Antibody mutations against a DUF5675 domain-containing protein

The target, a DUF5675 domain-containing protein: MDLRVKRLEFSDDSTIGELSVDGEFECYTLEDKVRPVKIKGKTAIFAGQYEVVINFSQRFQKTLPLLLNVPSFEGVRIHPGNISANTEGCILVGDTKGVNFIGQSRVAFDRLFQKMKAAAETQKIFIEIE

The starting Fv, with its heavy (HC) and light (LC) chains each numbered sequentially: VH: EVQLQQSGAELARPGASVKLSCKASGYTFTDHPMQWVKQRPGQGLEWIGAIYIAVGVTRYIQNFKGKATLTADKSSSTAYMQLSSLASEDSAVYYCARALFLFYPGDMDYWGQGTSVTVSS VL: DIVMTQSPASLSMAIGEKVTIRCITSTDIGYYLNWYQQKPGEPPKLLISEATNLQPGVPSRFSSSGYGTDFVFTIENMLSEDVADYYCLQDYDDAYTFGGGTKLEIK

Here is the predicted structure of the unmutated complex.
Amino acid sequence: MDLRVKRLEFSDDSTIGELSVDGEFECYTLEDKVRPVKIKGKTAIFAGQYEVVINFSQRFQKTLPLLLNVPSFEGVRIHPGNISANTEGCILVGDTKGVNFIGQSRVAFDRLFQKMKAAAETQKIFIEIE
Amino acid sequence: EVQLQQSGAELARPGASVKLSCKASGYTFTDHPMQWVKQRPGQGLEWIGAIYIAVGVTRYIQNFKGKATLTADKSSSTAYMQLSSLASEDSAVYYCARALFLFYPGDMDYWGQGTSVTVSS
Amino acid sequence: DIVMTQSPASLSMAIGEKVTIRCITSTDIGYYLNWYQQKPGEPPKLLISEATNLQPGVPSRFSSSGYGTDFVFTIENMLSEDVADYYCLQDYDDAYTFGGGTKLEIK
């Protein structure tokens, strides 16, 4: 399974993009601001390809997707949320977007997560951040 | 201890505006959206909207677009709701409530005591 | 906006009886439904989130079930302290809606 995030809208507060699953549009994304140097809690991850595994998060007390080997970050996950203060390097997903905001986030996440769980039974999952 | 302290009762004339306040304490104000709920006497609850304080984003139910304006002052940990063009149907108790957030956006775990607004001619 | 149809509008029950309140939604909202209790003169209190999850300190006589469009809230063995108004709330989309409420009284 190949996830792709295309970063499209850049502001001083956040980065909004589009997520596709195997080439087909799935939902919008929200990340922190893209920066050349990491500022803790305020920076999006570097563009690149990351393997994604599904495991338990102690921070969230939930089973969530985890991006592996993210330079300068630990615990980067895909999860629900609406604004940049939710991200901490994570990738938020949603079915609607506004200025520095994504909505219907739990709905988009639950749909994506079911697809990811099904795929993880038989194959590896990768995410490409452009 | 989390507390939401709302401003006192308001008496207003039709066509006026009022600005209600909700002072938060006992938690990081910007980590939780503030939501607002209306209740007319003897009637049910109506969700008005929310402010995502960290970035100043607001969301409203359709009926309150143009009626309510949500703002916040981070330095005083105070959320505000302005009601404009007051009419008799705006006479109600108005609550502020903190959202738990992220996985539970509609979980309002702490509520203010409510502010009564009375609109009379 | 998602319409929440809550029934009954009022209910009189004796101490020890089972209370059942129903909430029907205009669209499939999955499990994104909460239950609130409001006692006279008090702000609302969250009892149940995500259709089935009791909040800390909520007695086990309260429960809820459902998925999609049909949800049921139950109080086993009603007590006098359960006299209140009860509301369902959907938080499925970005604009939330309450049900019309159920007034629970002692018979």

All structures and effects on binding were computed, and none was tested by experiment.

1. We began with LC D91E. LC Asp91 held the target's Arg106 through a salt bridge and a backbone hydrogen bond. Given this mutation, the binder was predicted to bind about as well as before. Glutamate kept both interactions as the pose shifted, suggesting room for a longer acid. The starting design remained the current lead.

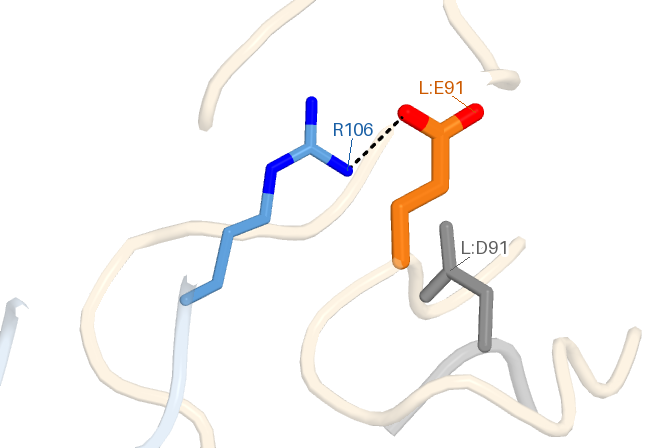
LC D91E beside target Arg106, with the old side chain in gray, the new one in orange and target residues in blue. Here and below, any dashes link polar atoms that lie close in one sampled model; the text counts only contacts that most of the models share.

2. Next came HC F103G + LC I29V. HC Phe103 lay against target Phe60, Lys62, Leu64, His79 and Pro80, while LC Ile29 had no lasting contact. Engineered into the current lead, the pair loosened predicted binding. The pose moved, and glycine made only a backbone hydrogen bond to target Asn82. Losing the ring may have mattered, though the mutations were not separated.

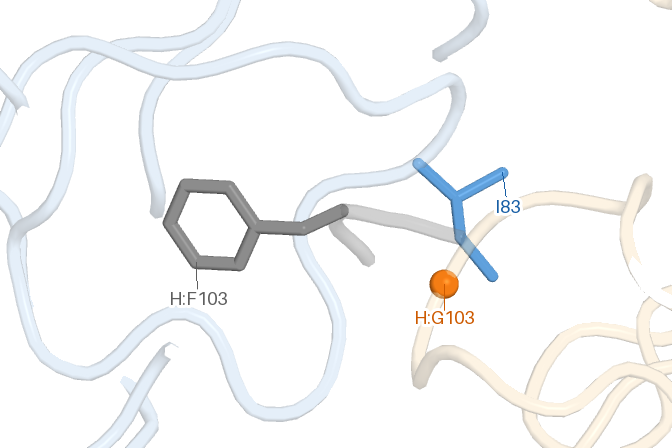
HC F103G near target Ile83, with the old binder laid onto the new pose.

3. HC F103I + LC Y32S replaced that same ring along with LC Tyr32, which rested on target Arg106 and hydrogen-bonded to its backbone and to Asp110. Following these mutations, the target was expected to be bound less well. Isoleucine still reached target Phe60, His79 and Pro80, but serine kept only a hydrogen bond to Arg106. Either smaller side chain could have been responsible.

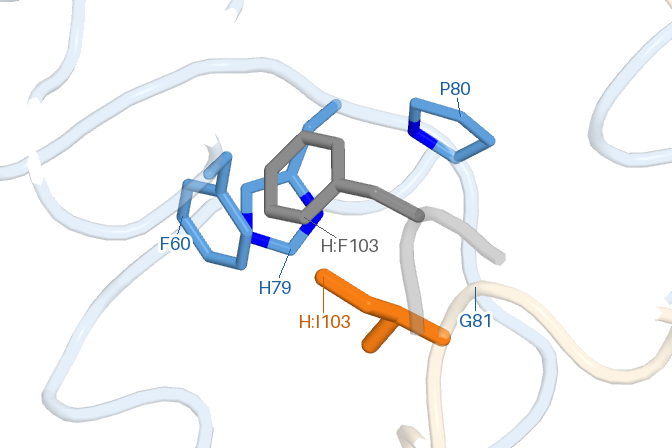
HC F103I with target Phe60, His79, Pro80 and Gly81, the old binder laid onto the new pose.

4. HC F103G + HC Y104G removed both HC Phe103 and its neighbor HC Tyr104, which touched and hydrogen-bonded to target Lys62. With both gone, the binder was predicted to bind much as before. In a shifted pose, HC Gly103 made a backbone hydrogen bond to target Arg106, and HC Val55 gained contacts with target Asn100 and Phe101. Such rearrangement perhaps offset the missing rings.

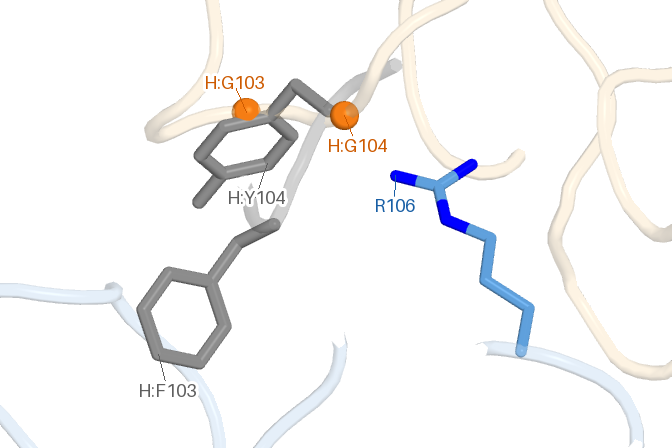
HC F103G + HC Y104G near target Arg106, with the old binder laid onto the new pose.

5. LC D91V + LC Y92F changed the acid paired with target Arg106 and the tyrosine lying against target Val107. Together they greatly weakened modeled binding. Phenylalanine kept the Val107 contact, and valine kept the backbone hydrogen bond but lost the salt bridge. A nonpolar group beside arginine's charge was a plausible, unproven cause.

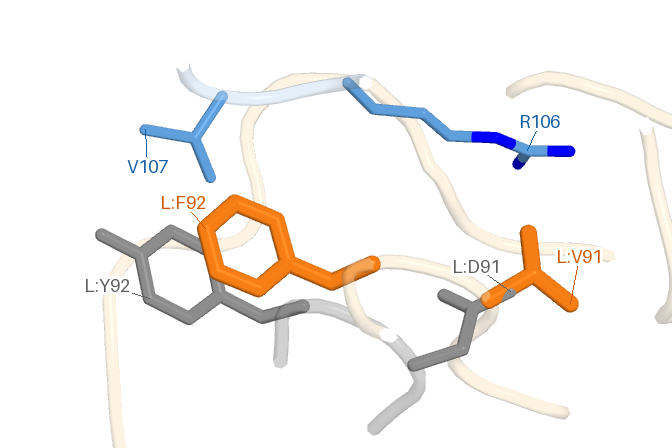
LC D91V + LC Y92F with target Arg106 and Val107.

6. LC D91Q replaced the same salt-bridging aspartate, this time alone. Afterward, the target was predicted to be bound about as well as by the current lead. The backbone hydrogen bond to target Arg106 survived and the pose shifted. Apparently a neutral, polar side chain could do without the salt bridge, so charge alone probably did not explain round 5.

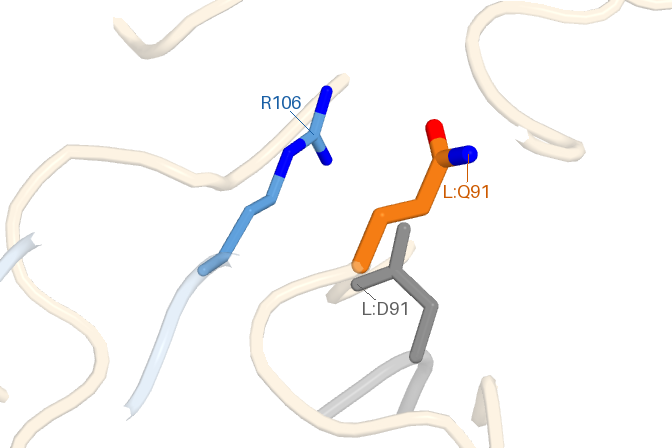
LC D91Q beside target Arg106.

7. HC Y104I exchanged the tyrosine that had touched and hydrogen-bonded to target Lys62. Given isoleucine, the binder was expected to bind better. The new side chain settled against target Pro80, Gly81, Asn82 and Arg106, and in the shifted pose HC Phe103 and HC Tyr52 gained hydrogen bonds to Asn82. A compact hydrophobic residue probably seated the loop more snugly. This became the current lead.

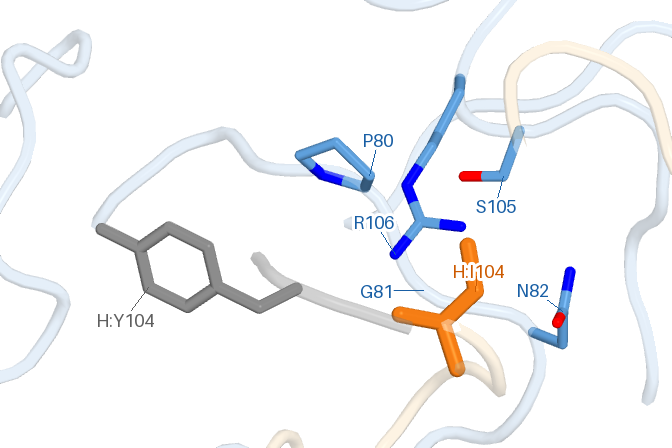
HC Y104I with target Pro80, Gly81, Asn82, Ser105 and Arg106, the old binder laid onto the new pose.

8. LC Y96S shortened a tyrosine that, in the current lead, hydrogen-bonded to target Arg106. The mutation sharply loosened predicted binding. Serine made no consistent contact with the target. Although it too carries a hydroxyl, it presumably could not reach the arginine without the ring.

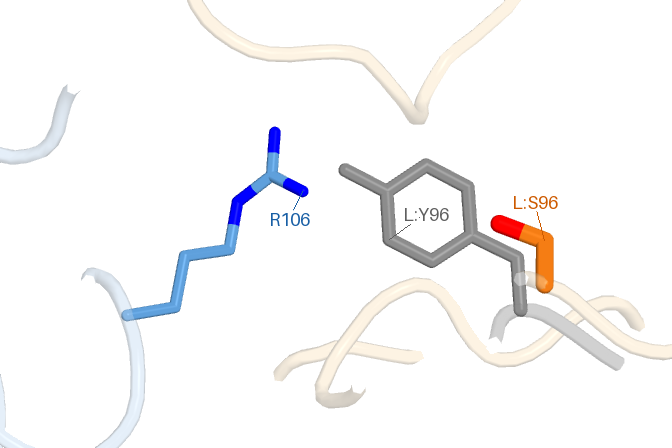
LC Y96S beside target Arg106.

9. HC Y52G + LC E50T altered two sites. HC Tyr52 covered target Asn82, Ile83 and Phe101 and hydrogen-bonded to Asn82, while LC Glu50 now formed a salt bridge with target Lys62. Following this pair, the target was predicted to be bound far worse. The binder could not be placed reliably, so neither loss could be singled out.

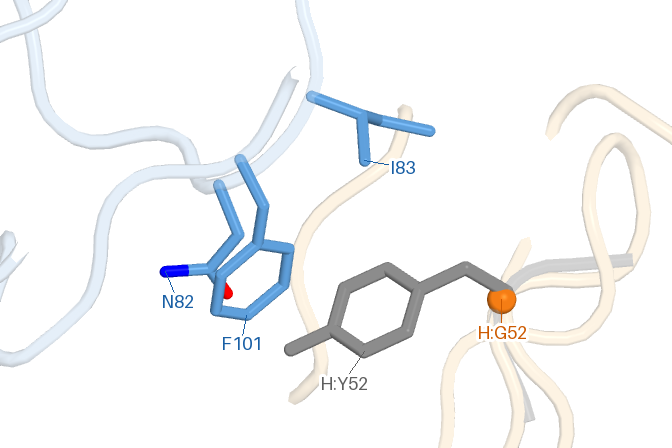
HC Y52G with target Asn82, Ile83 and Phe101, the variant laid onto the earlier design's pose.

10. HC Y52Q + HC F103Y changed that tyrosine and HC Phe103, which by now touched target Phe60, His79, Gly81, Asn86 and Thr87. So mutated, the binder was expected to bind less well. Glutamine kept the hydrogen bond to target Asn82 but lost the packing. HC Tyr103 left Phe60 and His79 and hydrogen-bonded to target Ala85 and Asn86. Polar contacts seemed a poor exchange for the lost aromatic ones.

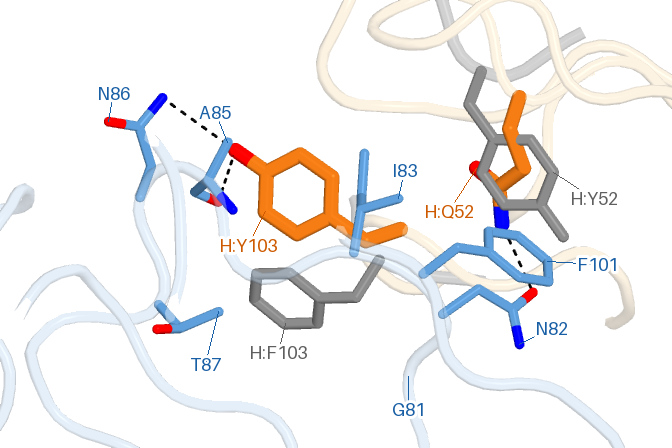
HC Y52Q + HC F103Y with target Gly81, Asn82, Ile83, Ala85, Asn86, Thr87 and Phe101.

11. HC V55Y + LC Y96G replaced a valine touching target Ile83 and the tyrosine bonded to target Arg106. The combination greatly weakened computed binding, and no trustworthy pose emerged. Given round 8, losing LC Tyr96 may have been enough, leaving the effect of HC Tyr55 unknown.

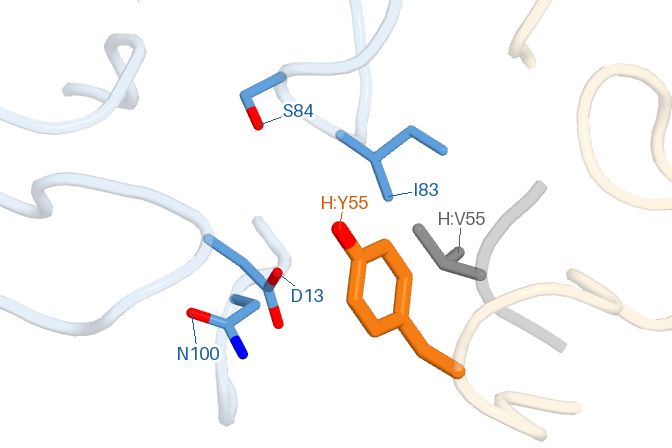
HC V55Y with target Asp13, Ile83, Ser84 and Asn100.

12. In HC P105S + LC Y32H, the proline had offered a backbone hydrogen bond to target Arg106, and the tyrosine had leaned on Arg106 and Asp110. After these mutations, the target was predicted to be bound much more weakly. The pose was too uncertain to interpret. A floppier loop or a smaller ring could each have unsettled the arginine's surroundings.

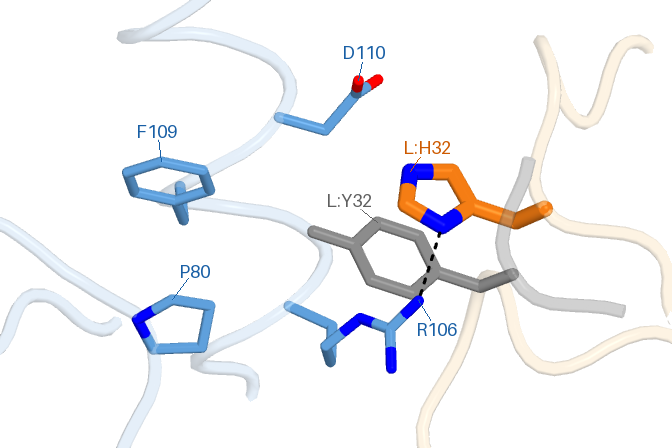
LC Y32H with target Pro80, Arg106, Phe109 and Asp110.

13. LC E50Q + LC D91Q neutralized the acids paired with target Lys62 and Arg106, respectively. With both amides, the binder was expected to bind worse. Each glutamine still contacted its partner, but the salt bridges vanished, as did hydrogen bonds from HC Tyr52 and HC Phe103 to target Asn82. Since LC D91Q had been tolerated in the starting design, LC Glu50 or the combined loss of charge may have mattered more.

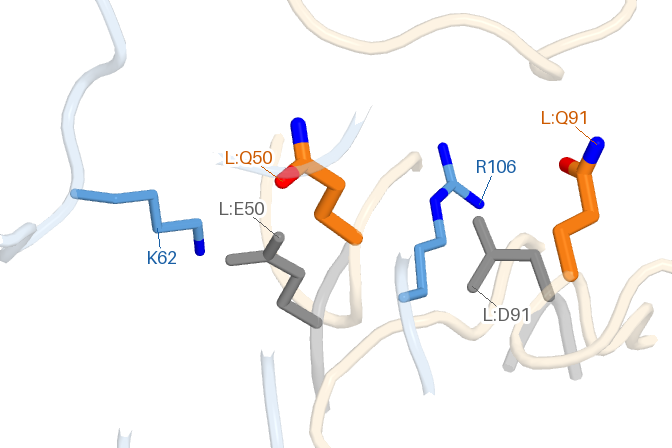
LC E50Q + LC D91Q with target Lys62 and Arg106.

14. HC Y52F + LC D93T changed the tyrosine that covered target Asn82, Ile83 and Phe101 and hydrogen-bonded to Asn82, plus an aspartate grazing target Gln104 and Val107. The pair tightened predicted binding. Phenylalanine kept the packing without the hydrogen bond, and threonine stayed peripheral. The hydroxyl thus seemed dispensable, but the contacts did not explain the gain. Both mutations went into the current lead.

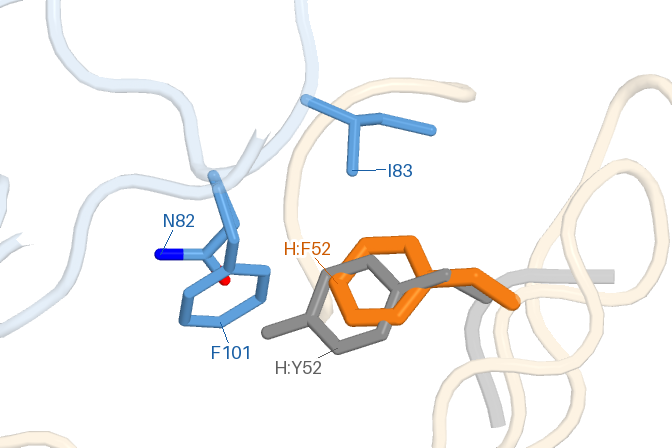
HC Y52F with target Asn82, Ile83 and Phe101.

15. HC A54R lengthened an alanine that had no persistent contact with the target. Following this mutation, predicted binding was about that of the current lead, which we kept. Arginine only brushed target Ala85 and Asn86, probably too lightly to matter.

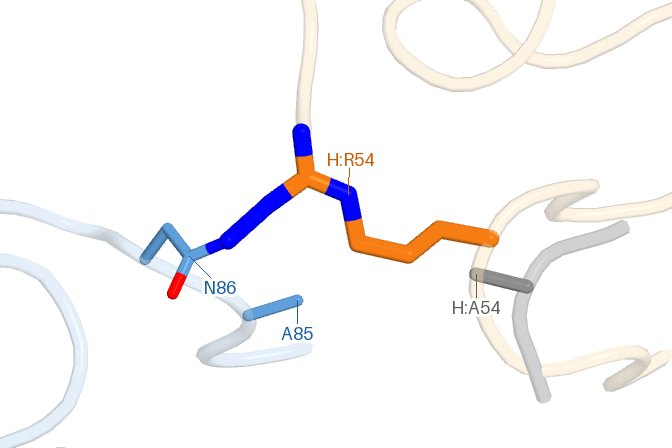
HC A54R near target Ala85 and Asn86.

16. HC F101R replaced a ring that rested on target Phe60. Given arginine, the binder was expected to bind essentially no differently, and the current lead stood. The new positive charge sat near target Lys62 and Arg106, where repulsion would be expected. Nearby contacts rearranged, but did not clearly explain the tolerance.

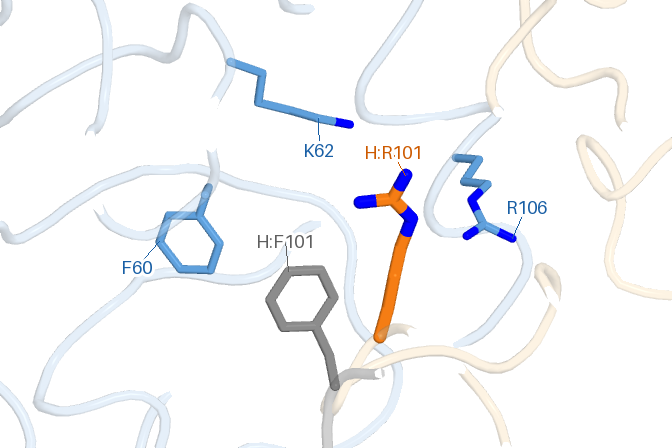
HC F101R with target Phe60, Lys62 and Arg106.

17. HC F52W enlarged the ring lying across target Asn82, Ile83 and Phe101. This mutation loosened modeled binding. Tryptophan kept those contacts and added a hydrogen bond to Asn82, but HC Arg59 lost its own bond to that residue, and HC Phe101 left target Phe60. The extra bulk probably displaced its neighbors.

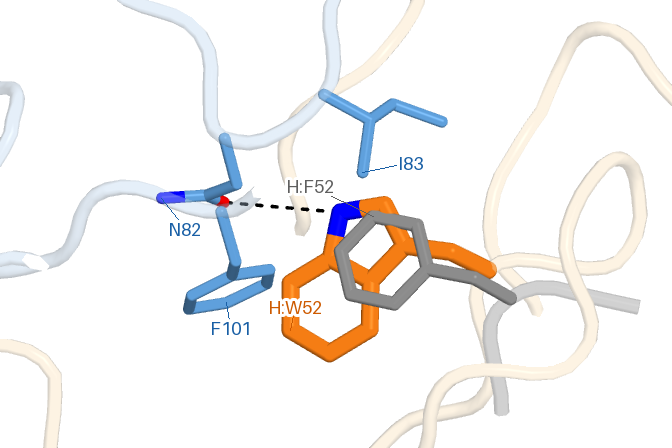
HC F52W with target Asn82, Ile83 and Phe101.

The best design came from round 14 and carried HC Y52F + HC Y104I + LC D93T. It had a confidently modeled interface and was predicted to bind far better than the start.

Its sequence: VH: EVQLQQSGAELARPGASVKLSCKASGYTFTDHPMQWVKQRPGQGLEWIGAIFIAVGVTRYIQNFKGKATLTADKSSSTAYMQLSSLASEDSAVYYCARALFLFIPGDMDYWGQGTSVTVSS VL: DIVMTQSPASLSMAIGEKVTIRCITSTDIGYYLNWYQQKPGEPPKLLISEATNLQPGVPSRFSSSGYGTDFVFTIENMLSEDVADYYCLQDYTDAYTFGGGTKLEIK

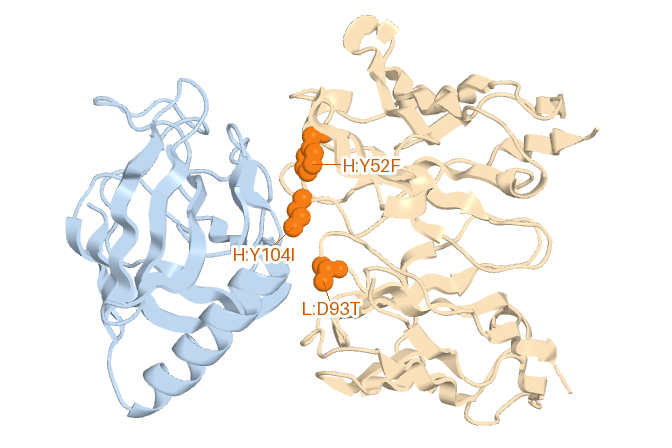
The whole final complex, with the target in pale blue, the binder in pale orange and side chains that differ from the start as orange spheres.

The predictions favored a binder that surrounded the target's helical Arg106, using tyrosine at LC 96, an acidic or polar residue at LC 91, and the backbone of HC Pro105. LC Tyr32 and LC Tyr92 flanked that arginine, and LC Glu50 paired with target Lys62, though none was mutated alone.

Along the target's loop from His79 to Thr87, the models favored hydrophobic side chains of the right size: isoleucine at HC 104, and phenylalanine at HC 52, which also reached target Phe101. HC Phe103 made broad contact, although it could be spared when the neighboring HC Tyr104 also became glycine. HC 54 and HC 101 accepted arginine without benefit.

The predictions argued against shortening LC Tyr96, enlarging HC 52 to tryptophan, or neutralizing LC Glu50 and LC Asp91 together. Here, added hydrogen bonds appeared to count for less than a side chain that fit.